# Mutating a minibinder against an alpha-galactosidase NEW3 domain-containing protein

The target was an alpha-galactosidase NEW3 domain-containing protein from a candidate division WOR-3 bacterium.

Target sequence: MKKFLLFLPIFLFAQLEFYPLSDTIGNIPVDSFVLFKFYLRNTSPINQVYEIKALPYSAPNNWSGILCVKNRCVEIPVPLYDTLRANEFDTTIHLTIYPNNQSGEGIYCLKVKSLNDTTIRDSQFVYIFTTGIKEDNSLVIKKAQKEKRFISIIGSFIFLPKRKGVYFQKGKIVLYY

Starting binder: GIREYFDPKTGWNVLEMETSDIANPAIANAFLRMAESIKQEAERKGEQELAQEIQALQILIRRAMRQQ

A model of the two together, with the target as the first chain:
């Protein structure tokens, strides 16, 4: 009897889906930042706890990054954990890279693995290139010192805050709550 | 220095600090502690986006303090 079903399992389902929701290449001034967004789905039939960790694969010494998952943010390479039920997805995952006024090129690896079964894992690479024109304001905080409009924590210019949150205006850090 | 006030234009409370005060550890650390209290209250109220932004801010301030 031929084992027809064995050929079908060879093409079976991944036990997670992990892919970028944004461009994976950033071209930014040394005093700016870039945000990369990701999708994670538990495609297994059981609940999973995923470890999510980002680390520099290659990057200048002064570069830093923040990883956020759901309601938590950490400075990389500190991991975060994401508990997802079967077929549950998470689109809140993002990695923000700051060159901190140091020119160069960076490659970061965002890794996901199941704590329930470490063979269930994946990774995504992001690439950052700094441009040659440097602004006097090297960080979002320094950039806000000259700007009269509000700047959101992601760098958008705003005339008046529309929601509670963190903003930068006229050389001030402003927290609306 | 640190200011706290109510903004009638938005209807929200405000906590603010000059960016130059990052060079003053006493002021910056006081701001970080006040922000932590606000973050914990936001978490209790289910205001998760606010709590996330405050946490990101605290990380950025601590980074800037190390670079002094």
């Amino acid at each position: 009897m031929k084992k027809f079903l064995l050929f079908l399992p060879i093409f079976l389902f991944a036990q997670l889906e992990f892919y970028p929701l944004s461009d994976t290449i950033g071209n930014i001034p040394v005093d700016s930042f870039v945000l990369f967004k990701f999708y994670l789905r538990n495609t297994s039939p059981i609940n999973q706890v995923y470890e999510i960790k980002a680390l520099p694969y290659s990057a200048p010494n002064n570069w830093s990054g923040i990883l956020c998952v759901k309601n938590r943010c950490v400075e990389i390479p500190v991991p975060l954990y994401d508990t997802l039920r079967a077929n549950e997805f998470d689109t809140t995952i993002h990695l923000t890279i700051y060159p901190n006024n140091q020119s160069g090129e960076g490659i970061y690896c965002l890794k996901v693995k199941s704590l329930n079964d470490t063979t269930i894992r994946d990774s995504q690479f992001v690439y950052i290139f700094t441009t040659g024109i440097k602004e006097d304001n090297s960080l979002v905080i320094k950039k806000a010192q000259k700007e009269k409009r509000f700047i959101s924590i992601i760098g958008s210019f705003i005339f008046l805050p529309k929601r509670k949150g963190v903003y930068f205006q006229k050389g001030k850090i402003v927290l609306y709550y | 220095g640190i200011r706290e006030y109510f903004d009638p234009k938005t209807g929200w409370n405000v906590l603010e600090m000059e960016t130059s005060d990052i060079a003053n550890p006493a002021i910056a650390n006081a701001f970080l502690r006040m922000a932590e209290s606000i973050k914990q209250e936001a978490e209790r109220k289910g205001e998760q986006e606010l709590a996330q932004e405050i946490q990101a801010l605290q990380i950025l301030i601590r980074r800037a303090m190390r670079q002094q």

Every structure here, and every gain, loss or tie, was a computational estimate rather than a measurement.

## Round 1: glutamate 16 to arginine, glutamate 47 to aspartate

The binder's Glu16, on its second strand, formed a salt bridge with target Lys172 and lay against Val174. Its loop residue Glu47 paired with target Lys164.

With these mutations engineered in, the target was predicted to find the binder an essentially unchanged partner, so the starting design stayed. Arg16 still touched Lys172 and Val174, while the shorter Asp47 only grazed Lys164. Both salt bridges were gone, suggesting neither was essential.

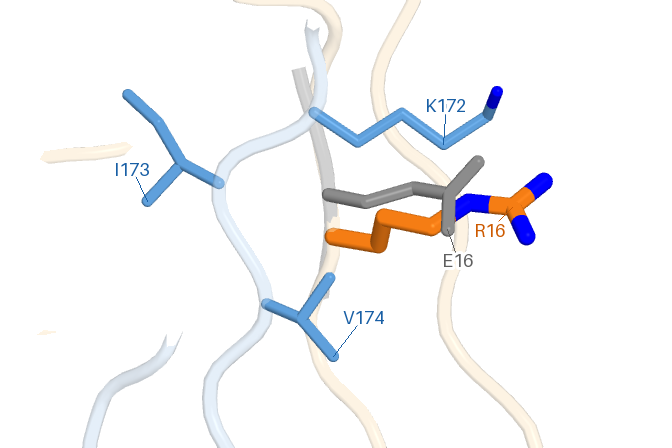
Glutamate 16 to arginine near target Lys172, Ile173 and Val174, with the old side chain gray, the new one orange and target residues blue. The close-ups each come from a single predicted structure, whose polar contacts are dashed; the text follows the consensus of the predictions, so the two can differ.

## Round 2: tryptophan 12 to tyrosine, glutamine 55 to alanine

The binder's Trp12, on the second strand, rested on target Pro161 through Lys164 and on Tyr176. Gln55, on the third helix, touched target Arg72 and Cys73 and hydrogen-bonded to the Cys73 backbone.

Through these mutations, predicted affinity held steady, and neither was kept. Tyr12 retained Arg163, Lys164 and Tyr176, and Ala55 touched only Cys73. A smaller aromatic ring apparently covered enough of that surface.

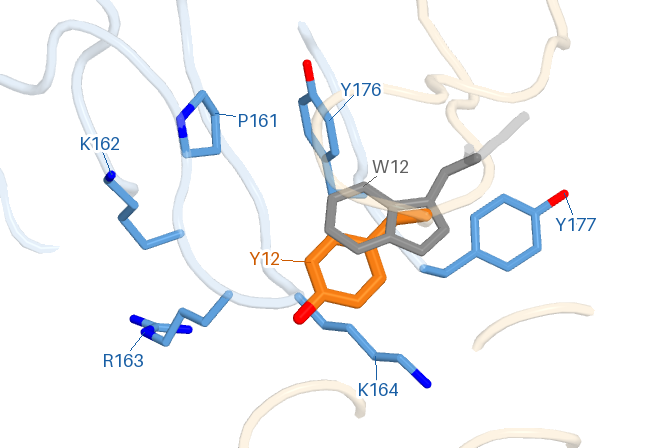
Tryptophan 12 to tyrosine beside target Pro161 through Lys164, Tyr176 and Tyr177.

## Round 3: asparagine 13 to phenylalanine, arginine 66 to lysine

The binder's Asn13 lay against target Tyr177 and shared a backbone hydrogen bond with it. Arg66, late in the third helix, formed a salt bridge with target Glu75.

This variant was predicted to bind much like the starting design, which stayed. Phe13 preserved both interactions, and Lys66 made no lasting contact, so the bridge to Glu75 looked dispensable here.

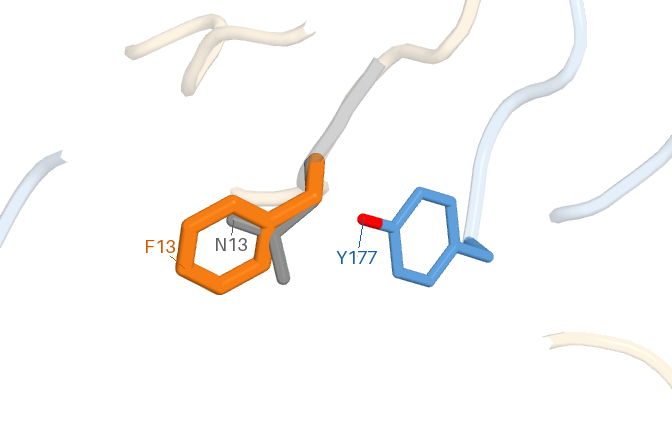
Asparagine 13 to phenylalanine at target Tyr177, with the old binder overlaid on the new pose.

## Round 4: glutamate 18 to leucine, isoleucine 59 to phenylalanine, glutamine 67 to tryptophan

The binder's Glu18 touched target Lys172. On the third helix, Ile59 sat against target Ile66, Cys73 and Val74, and Gln67 hydrogen-bonded to target Asn62.

The mutations left the modelled binder no more or less sticky, and were dropped. Leu18 still touched Lys172, Phe59 had no stable partner, and Trp67 reached target Ile133, Lys134 and Glu135. The binder's Gln55 and Leu60 also lost contacts. New packing may have offset the losses.

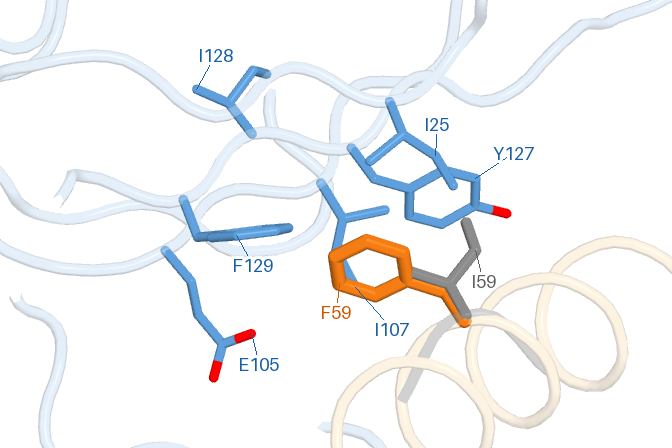
Isoleucine 59 to phenylalanine, with the old binder overlaid on the new pose and target Ile25, Glu105, Ile107 and Tyr127 through Phe129 drawn.

## Round 5: leucine 50 to glutamate, glutamate 53 to aspartate

Both positions were on the binder's third helix. Leu50 touched target Lys164, Gly165 and Tyr177. Glu53 contacted target Ile153 and Val166, bridged to Arg163 and hydrogen-bonded to the Val166 backbone.

With these introduced, binding was expected to stay about the same, and the starting design remained. Glu50 touched only Lys164. Asp53 kept all the glutamate's interactions and added Gly165, so a shorter acid seemed able to do the same job.

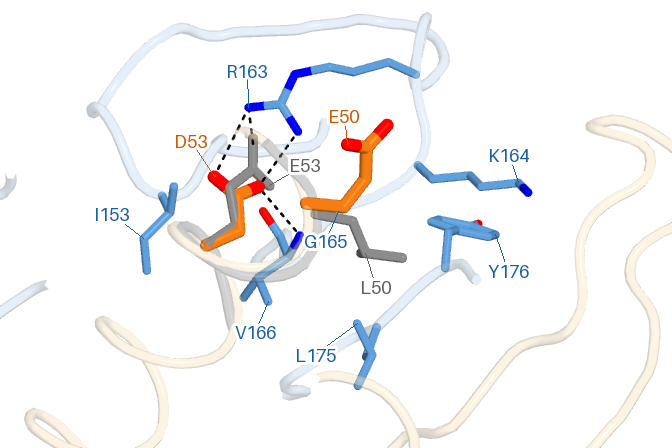
Leucine 50 to glutamate and glutamate 53 to aspartate among target Ile153, Arg163 through Val166, Leu175 and Tyr176.

## Round 6: tryptophan 12 to tyrosine, glutamine 55 to glycine

The binder's Trp12 again started against target Pro161 through Lys164 and Tyr176, and Gln55 against target Arg72 and Cys73.

The computed call was flat, and nothing was carried forward. Tyr12 behaved as in round 2, while Gly55 hardly reached Cys73. With alanine and glycine both tolerated alongside Tyr12, the glutamine side chain probably contributed little.

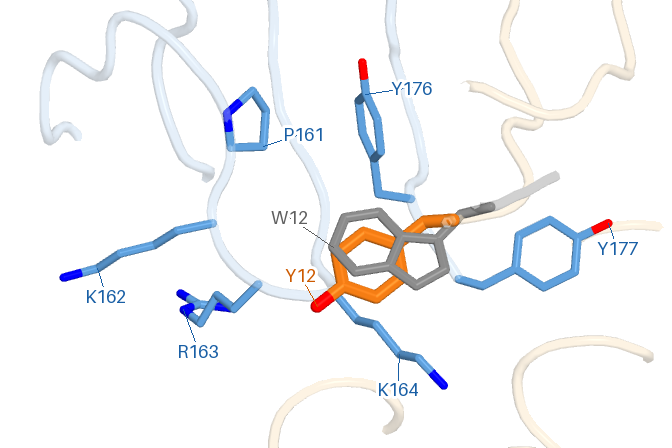
Tryptophan 12 to tyrosine, shown with target Pro161 through Lys164, Tyr176 and Tyr177.

## Round 7: lysine 9 to arginine, leucine 50 to valine, leucine 60 to phenylalanine

The binder's loop residue Lys9 had no consistent target contact. Leu50 touched target Lys164, Gly165 and Tyr177, and Leu60, on the third helix, touched target Ile66 and Tyr98.

With all three engineered in, the target was predicted to find a tighter partner, and this became the best design so far. Arg9 reached Leu160, Val50 kept only Lys164, and Phe60 kept Tyr98. The new loop contact or the pairing of aromatic rings could have helped, but no mutation was tested alone.

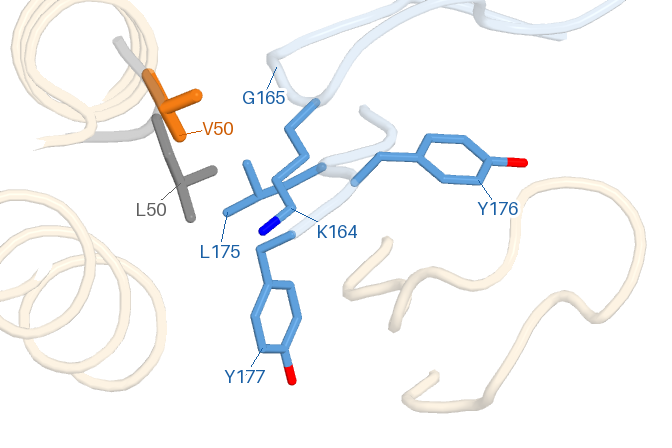
Leucine 50 to valine near target Lys164, Gly165 and Leu175 through Tyr177.

## Round 8: aspartate 7 to asparagine, glutamate 53 to lysine

The binder's Asp7, on its first strand, touched and hydrogen-bonded to target Tyr176. Glu53 held target Ile153, Arg163 and Val166.

Through this pair, predicted affinity fell, and both were discarded. The binder shifted, with Asn7 just brushing Tyr176 and Lys53 just brushing Gly165 and Val166. Putting a positive charge where an acid had paired with Arg163 was a plausible cause, though Asn7 may have contributed.

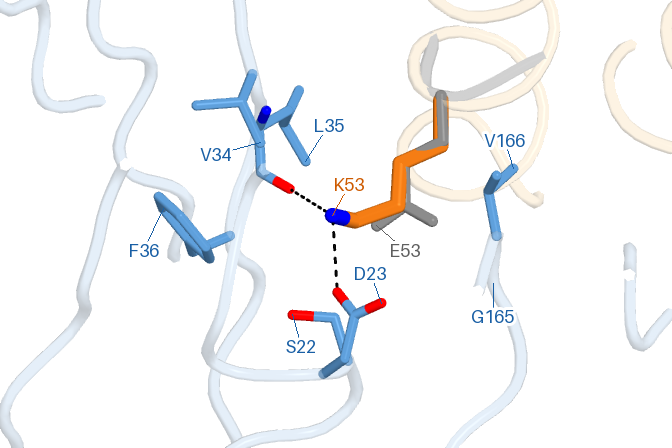
Glutamate 53 to lysine, with the old binder overlaid on the new pose and target Ser22, Asp23, Val34 through Phe36, Gly165 and Val166 drawn.

## Round 9: methionine 17 to histidine, arginine 63 to glutamate

The binder's Met17 paired backbone to backbone with target Ile173. Arg63, on the third helix, hydrogen-bonded to target Ser64 and bridged to Glu75.

This variant was predicted to bind more loosely than the best design so far, and was dropped. His17 kept the backbone bond and touched Ile173, but Glu63 lost both partners and the binder moved. Repulsion from Glu75, or a polar histidine beside hydrophobic Ile173, might have been responsible.

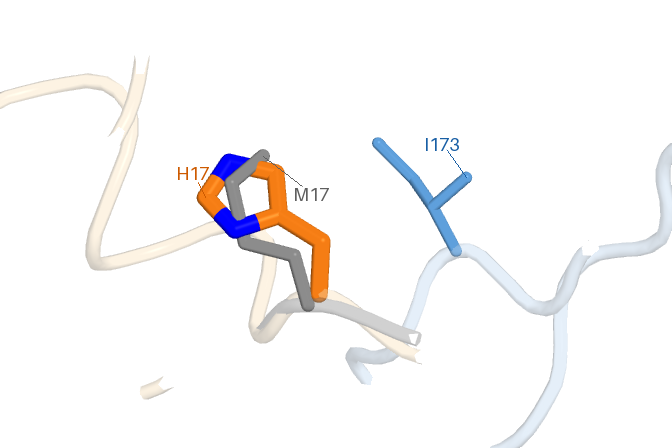
Methionine 17 to histidine at target Ile173, with the old binder overlaid on the new pose.

## Round 10: glutamate 16 to proline, phenylalanine 31 to alanine

The binder's Glu16 contacted target Lys172 and Val174, while Phe31, on the second helix, leaned on target Ile173.

These mutations made the modelled binder less sticky, and were not kept. Pro16 only skimmed Ile173 and Val174, Ala31 lost contact, and the binder's Ile61 also left Ile173. Since round 1 had tolerated losing the salt bridge, likelier causes were proline distorting the middle of the strand or thinner hydrophobic cover over Ile173.

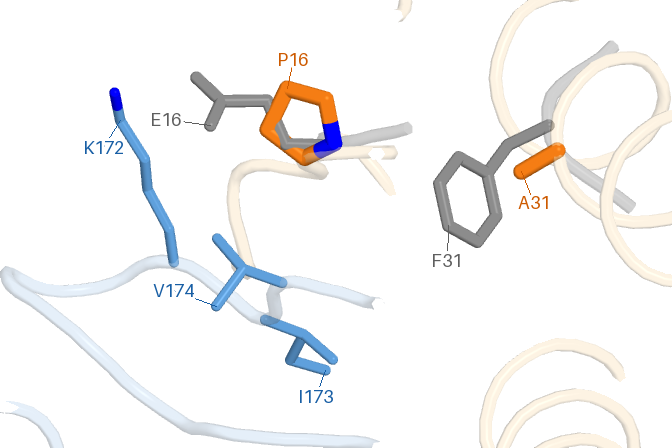
Glutamate 16 to proline and phenylalanine 31 to alanine near target Lys172, Ile173 and Val174.

## Round 11: asparagine 13 to isoleucine, glutamate 16 to aspartate, glutamate 53 to alanine

The binder's Asn13 paired with target Tyr177, Glu16 with target Lys172 and Val174, and Glu53 with target Ile153, Arg163 and Val166.

With these introduced, binding was expected to weaken, so the round 7 design stayed. The pose moved. Ile13 kept its interactions, but Asp16 touched only Val174 and Ala53 only Val166. Together with rounds 5 and 8, this suggested that position 53 preferred an acid, without isolating the effect.

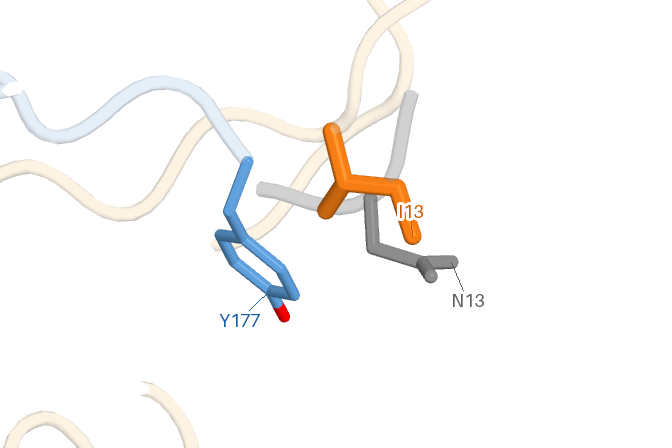
Asparagine 13 to isoleucine beside target Tyr177.

## Round 12: threonine 19 to serine, glutamate 49 to methionine

The binder's Thr19, on the first helix, hydrogen-bonded to the backbone of target Gly171. Glu49, on the third helix, bridged to target Lys37.

The prediction came back flat, and neither mutation was adopted. Ser19 preserved the bonds to Gly171, probably because it retained a hydroxyl and the same backbone. Met49 traded the salt bridge for packing against Lys37.

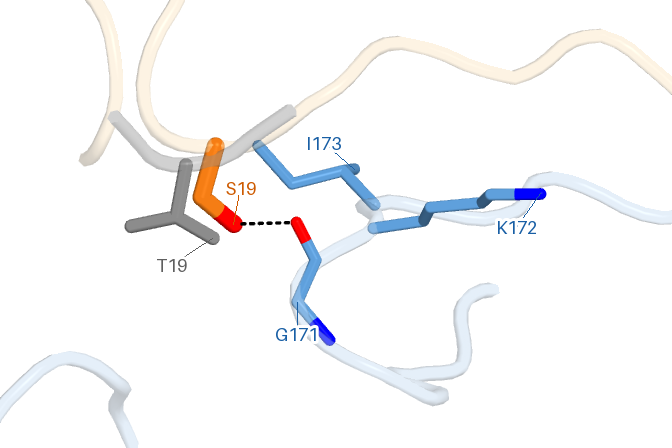
Threonine 19 to serine near target Gly171, Lys172 and Ile173.

## Round 13: glutamate 4 to arginine, threonine 19 to glutamine

The binder's Glu4, on the first strand, hydrogen-bonded to target Tyr177, and Thr19 was tied to target Gly171.

With both engineered in, the target was predicted to find a far tighter partner, making this the best design so far. Arg4 still bonded to Tyr177. Gln19 kept the backbone pairing with Gly171, settled against Phe168, Lys172 and Ile173, and hydrogen-bonded to the backbone of target Asp31. Glutamine's longer reach was the more visible explanation, although Arg4 could have shared the credit.

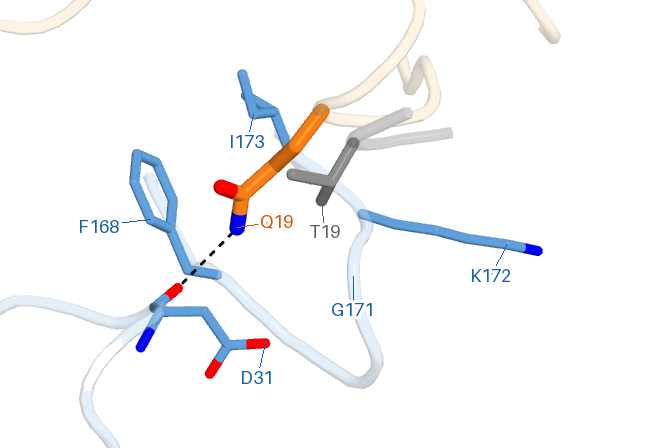
Threonine 19 to glutamine among target Asp31, Phe168 and Gly171 through Ile173.

## Round 14: asparagine 13 to phenylalanine, leucine 15 to tyrosine

On the binder's second strand, Asn13 and Leu15 touched target Tyr177 and Leu175, respectively, each with a backbone hydrogen bond.

Through these mutations, computed affinity dropped, and they were set aside. Both backbone bonds survived and Tyr15 still touched Leu175, but Phe13 no longer packed against Tyr177, and the binder's Arg4 lost its bond there. Phe13 had been tolerated in round 3, so the bulkier Tyr15, or the two rings together, may have crowded the site.

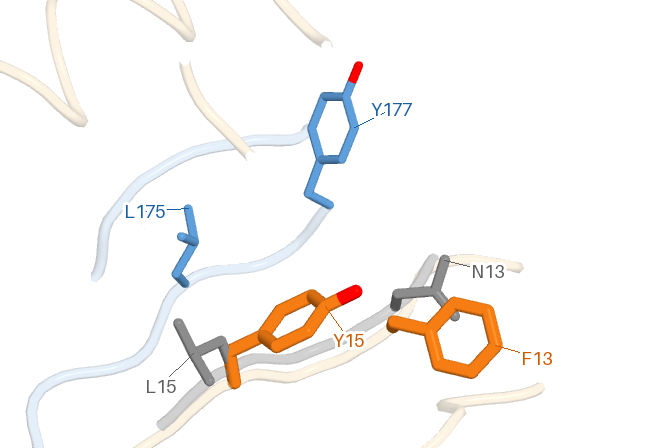
Asparagine 13 to phenylalanine and leucine 15 to tyrosine beside target Leu175 and Tyr177.

## Round 15: asparagine 13 to proline, glutamine 48 to isoleucine

The binder's Asn13 paired with target Tyr177, while Gln48, on the third helix, only brushed target Lys70 and Asn71.

This variant was predicted to bind more tightly and became the best design so far. Pro13 kept the packing and the backbone bond, which proline can accept through its carbonyl. Ile48 grazed Lys70 and Thr92, and the binder's Thr10 regained contact with target Tyr176. The contacts did not clearly explain the gain, though proline may have stiffened the strand near its start.

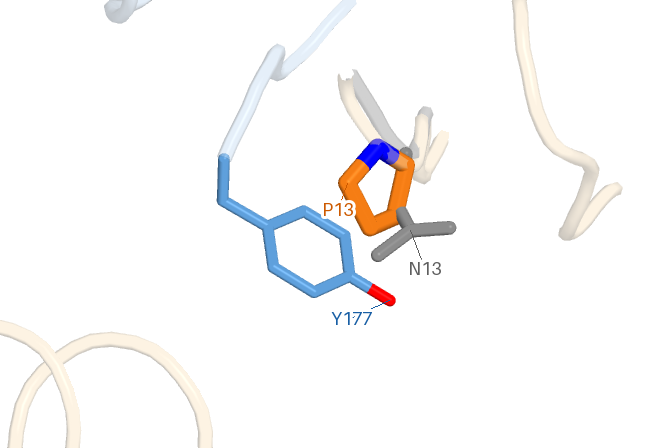
Asparagine 13 to proline beside target Tyr177.

## Round 16: aspartate 7 to proline, leucine 15 to alanine

The binder's Asp7 hydrogen-bonded to target Tyr176, and Leu15 met target Leu175 through both backbone and side chain.

The mutations left predicted stickiness about the same, and were not kept. Pro7 lost contact, and Ala15 retained only the backbone bond, while the binder's Met17 gained packing on target Ile173. Backbone pairing seemed to matter more at position 15 than side-chain packing did.

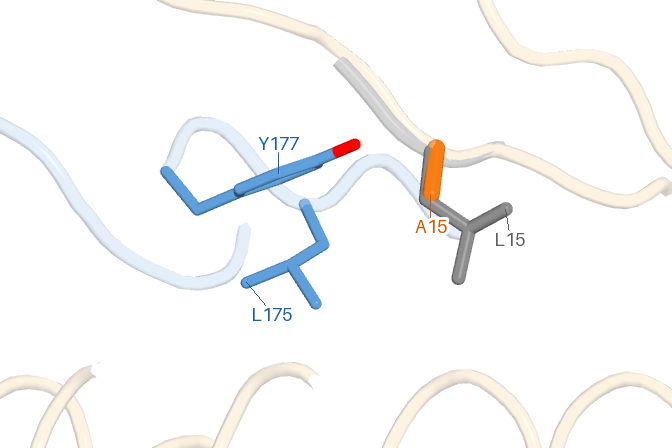
Leucine 15 to alanine near target Leu175 and Tyr177.

## Round 17: leucine 57 to isoleucine, arginine 66 to serine

The binder's Leu57, on the third helix, nestled against target Val166, Phe168 and Ile173. Arg66 bridged to target Glu75.

With these introduced, binding was expected to weaken sharply, and both were rejected. Ile57 touched the same residues, Ser66 had no lasting partner, and the binder's Arg63 took up a bridge to Glu75. The contacts alone did not account for so large a drop. Because losing the Arg66 bridge had been tolerated in round 3, a poorer fit of beta-branched isoleucine in the helix was one possibility.

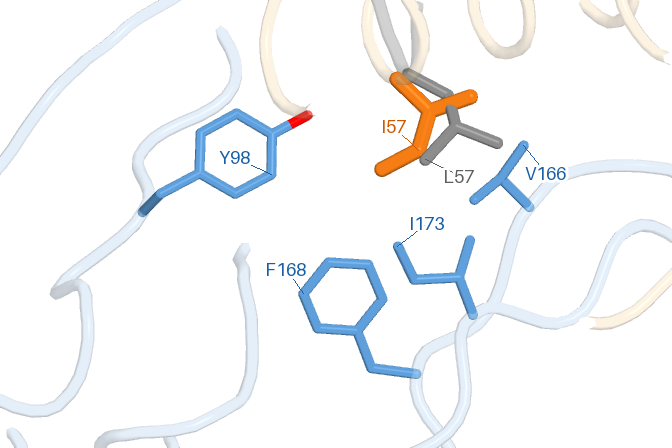
Leucine 57 to isoleucine among target Tyr98, Val166, Phe168 and Ile173.

## The final design and what the target wants

The best design overall came from round 15 and carried Arg4, Arg9, Pro13, Gln19, Ile48, Val50 and Phe60. It was predicted to bind far better than the start, with a confidently modelled interface.

Final binder: GIRRYFDPRTGWPVLEMEQSDIANPAIANAFLRMAESIKQEAERKGEIEVAQEIQALQIFIRRAMRQQ

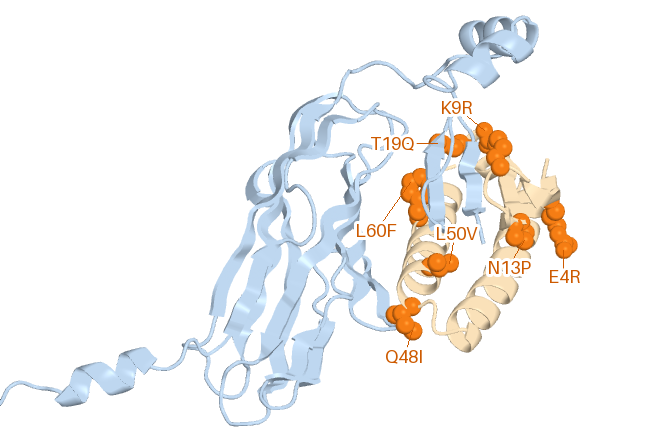
The final complex, with the target pale blue, the binder pale orange and the mutated side chains as orange spheres.

The predictions favored a binder whose backbone, at positions 13, 15, 17 and 19, paired with target Tyr177, Leu175, Ile173 and Gly171. Along that stretch they favored proline at 13, leucine or alanine at 15, and glutamine at 19 reaching toward target Asp31 and Phe168. Binder position 12 accepted either tryptophan or tyrosine, and Arg9 extended the interface to target Leu160.

The binder's helices supplied hydrophobic cover, with Phe31, Leu57 and Ile61 around target Ile173, and Phe60 against target Tyr98 and Phe168. The models also favored an acid at binder position 53, near the Val166 backbone, while the salt bridges from positions 16, 47 and 49 looked optional.

The binder mutations to avoid, on these predictions, were tyrosine at 15, proline at 16, histidine at 17, alanine at 31, lysine or alanine at 53, glutamate at 63, and especially isoleucine at 57 with serine at 66. Each was tried only in combination, so the individual blame remained uncertain.